# Side-chain variants of a minibinder against phosphopantetheine adenylyltransferase

An arginine projects from a helix of the target, phosphopantetheine adenylyltransferase, into a site made largely of loops. Other arginines lie nearby, along with prolines and exposed backbone groups. Facing this surface is a helical minibinder of 80 residues.

Target sequence: MKVALGGTFDPIHDGHRALFERAFELADVTVGLTSDELAPRTRNEDRPIRSFERRKRDLETELRSYAEEYDRDFEVRELTEPTGIATEPQFDALVVSPETETGGRRINEIRREHGDDPLEIEVVDHVLAEDGDIISSTRIVTGEIDQHGNLTPEREGRKPIEE

Starting binder sequence: MSLKEQFNILYTEIMGLIKELKEKLKGDPKKMKKVLNIEKWAKKQKEKPDYFTEFQAEYAVDLLEDVKDELSKMLKEANQ

This is the structural model for those sequences.
């Protein structure tokens, strides 16, 4: 059994880690990592992102820890197309967030057109920040929350920590 | 060197590269838009005087290093 998931992962946060945990529970994992050209097309805002090589390095560091914990194998593949790698016939499941669940339906339409079995779509609920809103990479890079969803002092109406 | 000092050095280098690219890319609206978006974002980050967590600061420095490398590559290509 092989499971797929994909993303930009810039930076990685606890919402991503919930996806990784579910994926490694299921099977050996292939993670599609967006190329530098594809990543801006998949996001709702124009913030710069870190290079593919830096994102890949951080991603592989995280995945090695999960692979060891779950006694599984993994690989990272570069994504250059929005449908990703999950249309390839060897995959059995796709792990998604609620926002990307619709992409799983599109992938299963493509698989059916090719005569392949549909993926099992595994939807992992959002991980919430301390304020009850979703943890997102954009919120982290803007300074609203940390990677675990803890509010920074400024967002709680407190002064930031001085240097 | 502190992360704040590293950020400030990188910011200065990036703004210098942007200035040069604005001159070189006057005939390339797609690349110009990318440079202008980067400039807008970088100025927003510089206007935040407050300390981020160590994670956020390390991320910001990583990102600025990658932005600097990308802008340097664009300038090299524009000079060819």

All structures and outcomes here are a model's predictions, plausible but untested by experiment.

The arginine is target R54, which meets binder D62, E65 and D66 on helix 3. That helix supplies most of the starting interface, with the rest coming from helix 2 and the loop between them. Each step applies script-chosen mutations to the baseline, meaning the best design so far. Mutations always refer to the binder.

## Step 1. K4M/F52I/F55I

Binder F55 rests against target P11, I140 and Q147, and binder F52, in the loop, lies over target G143. K4, on binder helix 1, has no stable contact. By the model, the variant is less likely to bind.

I52 still covers target G143 and adds T152, but I55 only grazes target D146 and T152, and binder Q56 loses its hydrogen bond to target I145. A short, branched side chain at 55 may lack the necessary reach, although the mutations are not tested separately.

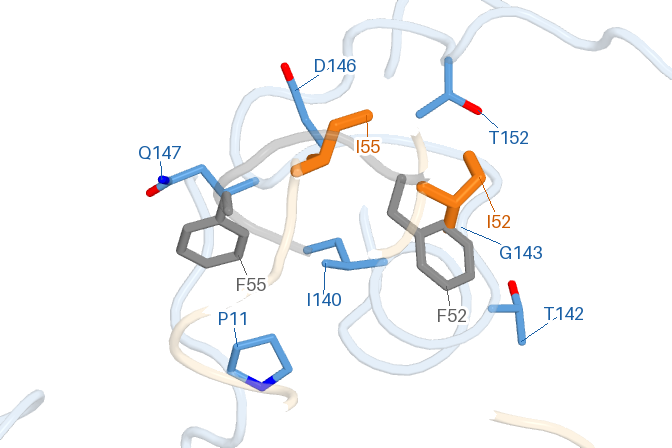
F55I and F52I near target P11, I140, G143 and Q147, with old side chains in gray, new ones in orange and target residues in blue. Dashes in these pictures mark polar contacts in a single prediction; the discussion ignores those that don't recur across predictions.

## Step 2. K4Y/Q56M/D66K

Binder Q56, on helix 3, hydrogen-bonds to the backbone of target I140 and I145. Binder D66 bonds to the side chain and backbone of target S51 and pairs with R54, while binder K4 is off the interface. The mutations lower the predicted chance of binding.

M56 touches target I140 but cannot reproduce the amide's hydrogen bonds. K66 finds the backbone of target I49 while giving up the S51 bonds and the R54 salt bridge. A positive charge probably sits poorly among these arginines.

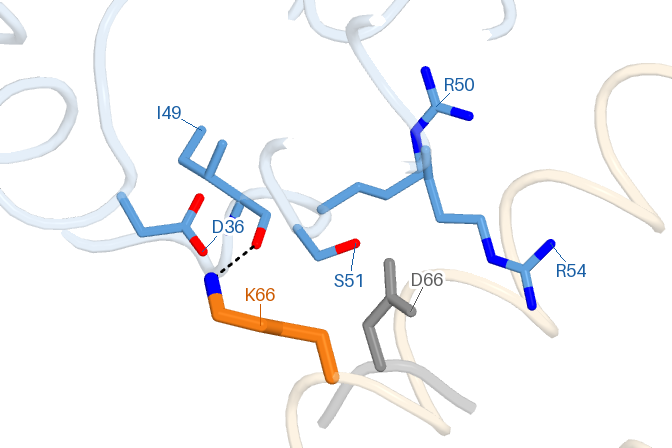
D66K beside target I49, R50, S51 and R54.

## Step 3. Y59I/L63Y

In the middle of helix 3, binder Y59 hydrogen-bonds to target D10 and R47 and lies against P11, R50 and V141. Binder L63 covers target P48, I49 and R50. The model rates this variant far less likely to bind.

I59 retains only target P11. Y63 takes over the bonds to target D10 and R47, but binder F52 leaves target G143 and binder Q56 loses its bond to target I140. Supplying those polar contacts from one turn along the helix apparently cannot replace a ring at 59 with leucine beside it.

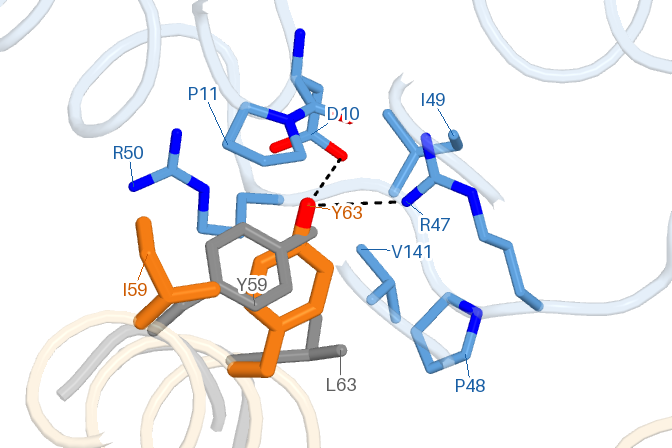
L63Y and Y59I among target D10, P11, R47, P48 and R50.

## Step 4. W41M/Q56K

Binder W41, on helix 2, leans on target R47 and P48, and binder Q56 holds the target backbone at I140 and I145. With both replaced, binding becomes much less likely in the model.

The binder shifts position. M41 keeps only target P48, K56 merely brushes target V141 through G143, and binder F52 loses its contact. Both the missing ring and the missing backbone bonds could contribute.

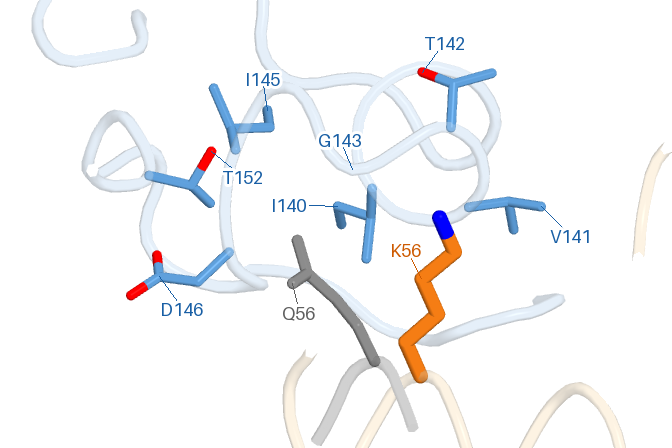
Q56K near target I140, V141, T142, G143 and I145.

## Step 5. E65R/D66E

Binder E65 and D66 both form salt bridges with target R54, and D66 also bonds to target S51. The resulting design is predicted to be less likely to bind than the baseline.

R65 finds no lasting partner. E66 preserves the bonds to target S51 but not the salt bridge, despite keeping its charge. Binder Y51 gains contact with target T152, which seems too little to offset the lost charge pairing.

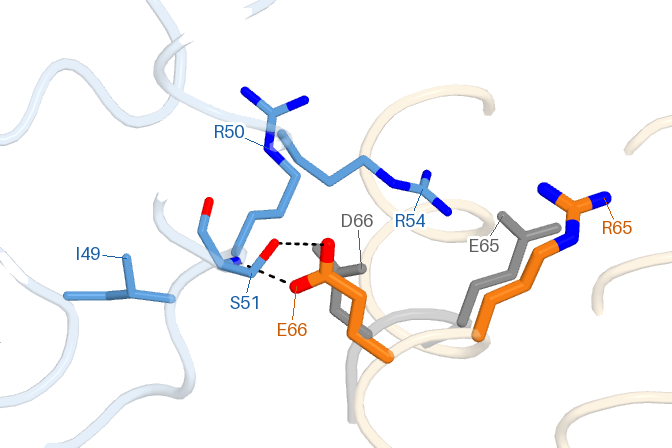
D66E and E65R beside target R50, S51 and R54.

## Step 6. F52V/F55I

Branched aliphatic residues replace the binder rings that cover target G143 (F52) and target P11, I140 and Q147 (F55). The computed likelihood of binding falls.

V52 touches target G143 and T152, while I55 moves to target D146, and binder Q56 loses its backbone hydrogen bonds. As in step 1, isoleucine at 55 misses target P11, suggesting that this contact helps seat the start of helix 3.

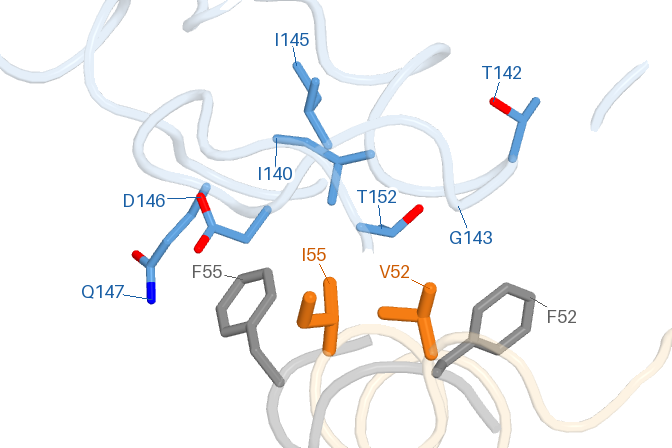
F55I and F52V near target I140, G143, D146 and T152.

## Step 7. K4A/D62P

Binder D62 forms salt bridges with target R50 and R54, whereas binder K4 has no regular partner. This pair leaves the design less likely to bind, according to the model.

P62 touches target R54 without any charge pairing. Binder Q56 trades its hydrogen bonds for contact with target G143, which binder F52 vacates. Proline lacks a backbone amide hydrogen and may distort helix 3, which would explain these more distant changes.

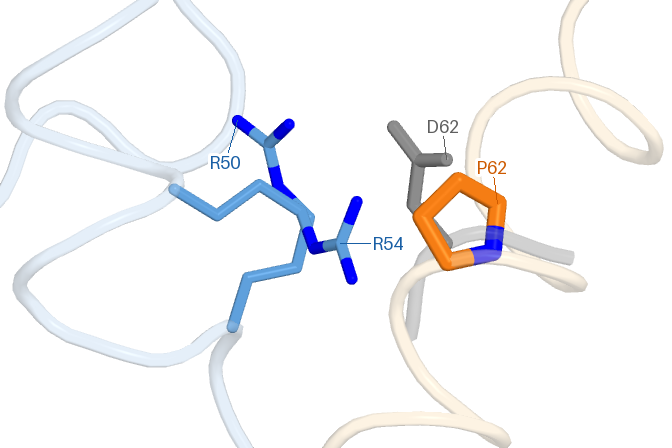
D62P with target R50 and R54.

## Step 8. K48T/Q56S

Both original residues hydrogen-bond to target backbone: binder K48, on helix 2, at T142, and binder Q56 at I140 and I145. The model judges binding less likely.

T48 has no persistent contact, and S56 only skims target I140. Both remain polar but are probably too short to span the gap. The starting design is still the baseline.

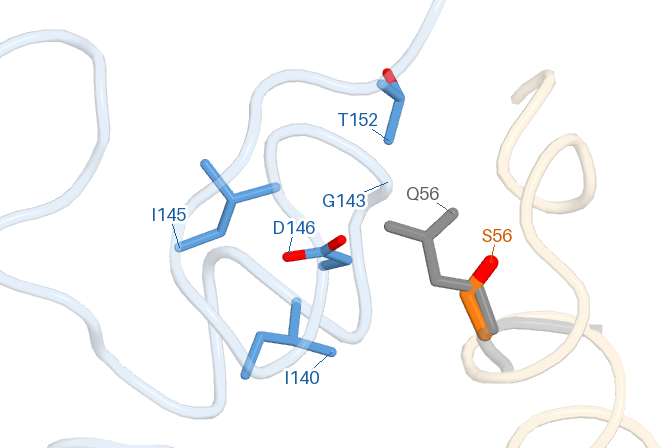
Q56S near target I140, G143 and I145.

## Step 9. W41Y/D62E

Binder W41 lies against target R47 and P48, and binder D62 pairs with target R50 and R54. By the model, this variant is more likely to bind, and it becomes the baseline.

In a shifted pose, the longer E62 adds a salt bridge to target R57, though it also nears the like charge of target D58. Y41 sits on target P48 and V141. Binder Q45 bonds to the backbone of target V141 and binder N37 settles against target D46, while binder Q56 releases target I140. The gain may come from the acid's reach, the closer fit of helix 2, or both.

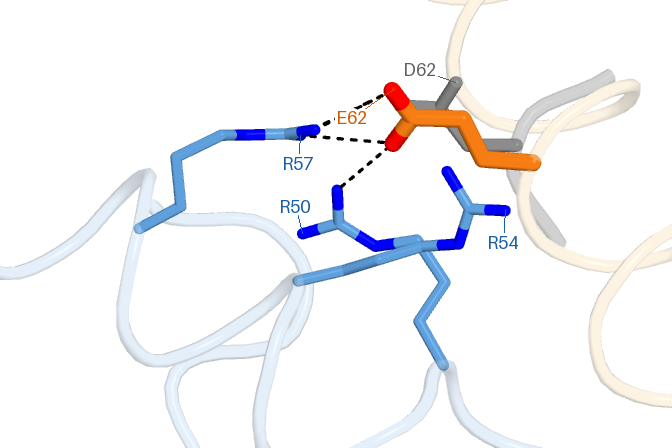
D62E with target R50, R54 and R57.

## Step 10. K4I/Q56R

In the new baseline, binder K4 touches target E163 and binder Q56 bonds to the backbone of target I145. The predicted chance of binding is about the same, so neither mutation is kept.

I4 loses its contact, and R56 lies over target G143 as the pose moves. That packing may compensate for the lost hydrogen bond, so glutamine does not appear indispensable in this background.

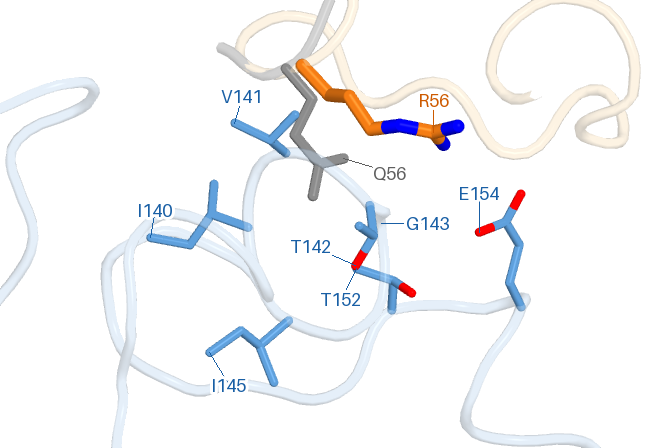
Q56R near target I140, G143, I145 and E154.

## Step 11. E47Y/E62V

Binder E47, on helix 2, has no stable target contact, while binder E62 pairs with target R50, R54 and R57. The variant comes out of the model less likely to bind.

Y47 stays off the target. V62 touches target R50 and R54 but cannot form salt bridges, and binder Y41 and Q45 both let go of target V141. A small, branched hydrophobe, also a poor helix former, probably offers little in exchange for glutamate.

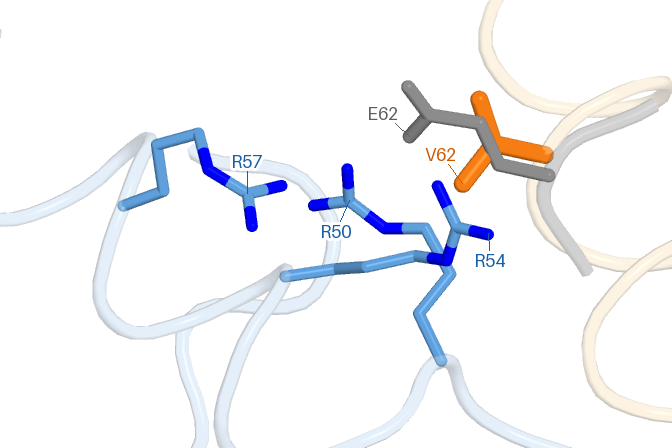
E62V beside target R50, R54 and R57.

## Step 12. F7W/E62Y

Binder E62, the partner of target R50, R54 and R57, now changes along with binder F7, a helix 1 residue outside the interface. Modelled binding is about as likely as before, and the baseline stands.

The binder moves, with Y62 against target R54 and W7 making no steady contact. The salt bridges from 62 disappear, as do helix 2 contacts with target D46 and V141. An aromatic face can interact favorably with arginine, but the contacts do not fully explain why these losses are tolerated.

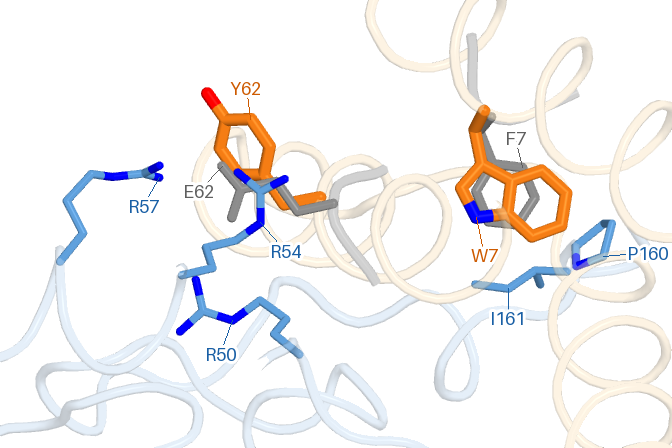
E62Y and F7W with target R50, R54, R57, P160 and I161.

## Step 13. F7M/D66Q

Binder D66 links target S51 and R54, and binder F7 has no lasting contact. The model finds the mutant less likely to bind.

M7 remains uninvolved. Q66 bonds to the backbone of target I49 and S51 but loses the S51 side-chain bond and the R54 salt bridge. Binder Q45 also loses its bond to target V141. Together with steps 2 and 5, this suggests that both the length and the charge of aspartate matter.

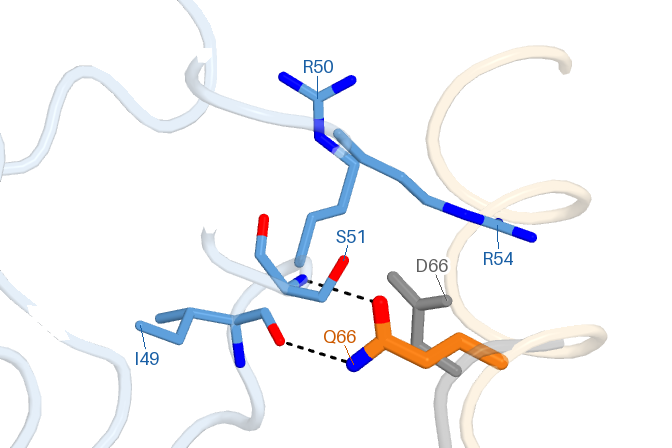
D66Q beside target I49, R50, S51 and R54.

## Step 14. I14V/K44I/K48R

Binder I14, on helix 1, and K44, on helix 2, have no stable contacts, and binder K48 now only grazes target T142 and P160. Binding is predicted to be more likely, and all three mutations carry forward.

I44 rests on target T142 and R48 forms a salt bridge with target E154, while V14 stays off the interface. Binder I38 gains target P48 and binder Q56 regains its bond to target I140, although binder Y41 and Q45 lose target V141. The new packing and charge pair on helix 2 are plausible causes, but neither is isolated.

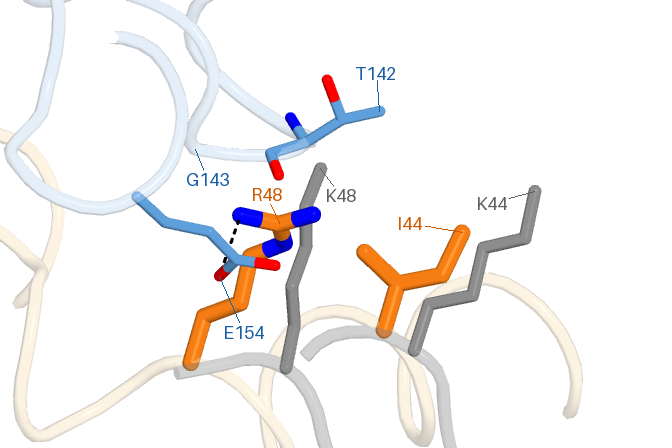
K48R and K44I near target T142, G143 and E154, with the old binder laid onto the new pose.

## Step 15. R48K/P49F

Binder R48 pairs with target E154, and its helix 2 neighbor P49 makes no regular target contact. These mutations make the design more likely to bind, by the model, and both enter the baseline.

K48 keeps the salt bridge and also lies against target E154. F49 has no steady contact, yet binder Y41 now meets target T142, binder Q45 bonds again to target V141, and binder Q56 presses on target I140. Removing proline may let helix 2 settle better, though its effect cannot be separated from the lysine's.

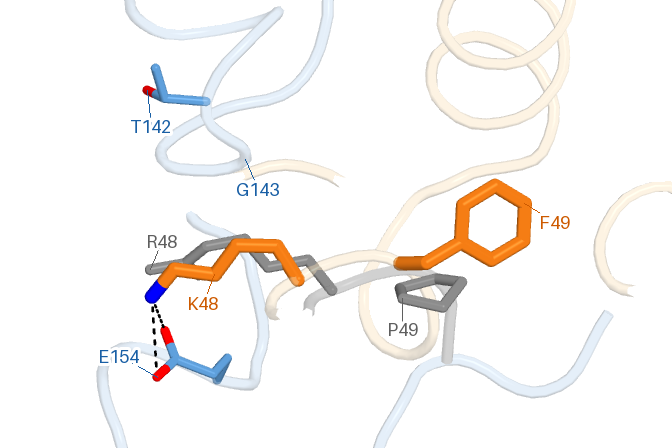
R48K and P49F near target T142, G143 and E154.

## Step 16. F55M/Y59H

Binder F55 touches target P11 and Q147. Binder Y59 bonds to target D10 and R47 and lies against P11, R50 and V141. The computed likelihood of binding is essentially unchanged, and the baseline is retained.

M55 reaches the same partners as phenylalanine. H59 keeps much of the tyrosine's packing and bonds to target D10 and R50. Elsewhere, binder Q56 gains target D146 and binder D50 loses its packing with target P160. Unlike isoleucine, these replacements seem to preserve reach at 55 and a polar ring at 59.

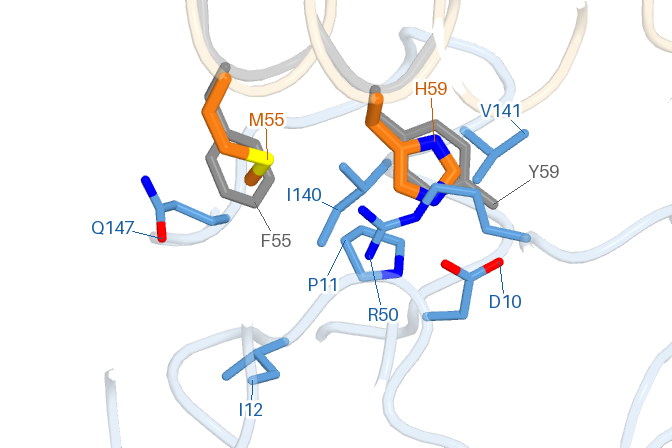
Y59H and F55M among target D10, P11, R50, V141 and Q147.

## The final design and what the target favors

The best design is that of step 15, which the model rates far more likely to bind than the start. It carries I14V/W41Y/K44I/P49F/D62E, with position 48 back at lysine.

Final binder sequence: MSLKEQFNILYTEVMGLIKELKEKLKGDPKKMKKVLNIEKYAKIQKEKFDYFTEFQAEYAVELLEDVKDELSKMLKEANQ

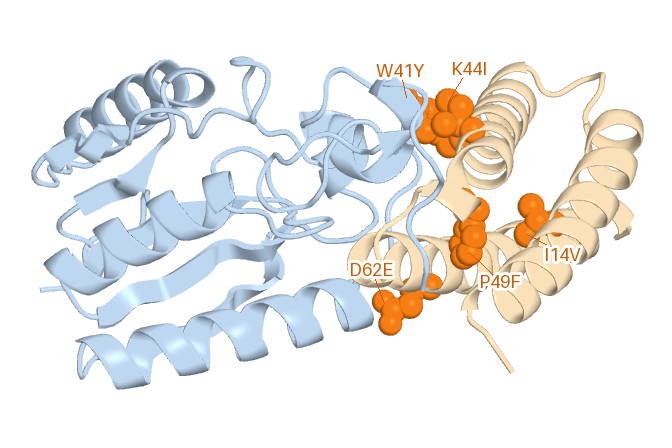
The whole final complex, with the target in pale blue, the binder in pale orange and side chains that differ from the start as orange spheres.

On binder helix 3, the predictions favor acids facing the target's arginines: aspartate at 66 for target S51 and R54, and glutamate at 62 and 65, with tyrosine tolerated at 62. Position 59 suits a hydrogen-bonding ring directed at target D10, beside leucine at 63 over target P48 through R50. Position 55 suits a hydrophobe long enough to reach target P11, such as phenylalanine or methionine. Glutamine at 56 engages exposed target backbone, although arginine is tolerated in one background.

On binder helix 2, the favored combination is tyrosine at 41 and isoleucine at 44 against target T142, glutamine at 45 for the backbone of target V141, a positive residue at 48 for target E154, and phenylalanine in place of proline at 49.

Because the mutations come in groups, each preference is an inference. Within that limit, the predictions argue against isoleucine at 55 or 59, short side chains at 48 and 56, proline or valine at 62, and replacements at 65 or 66 that give up the pairing with target R54.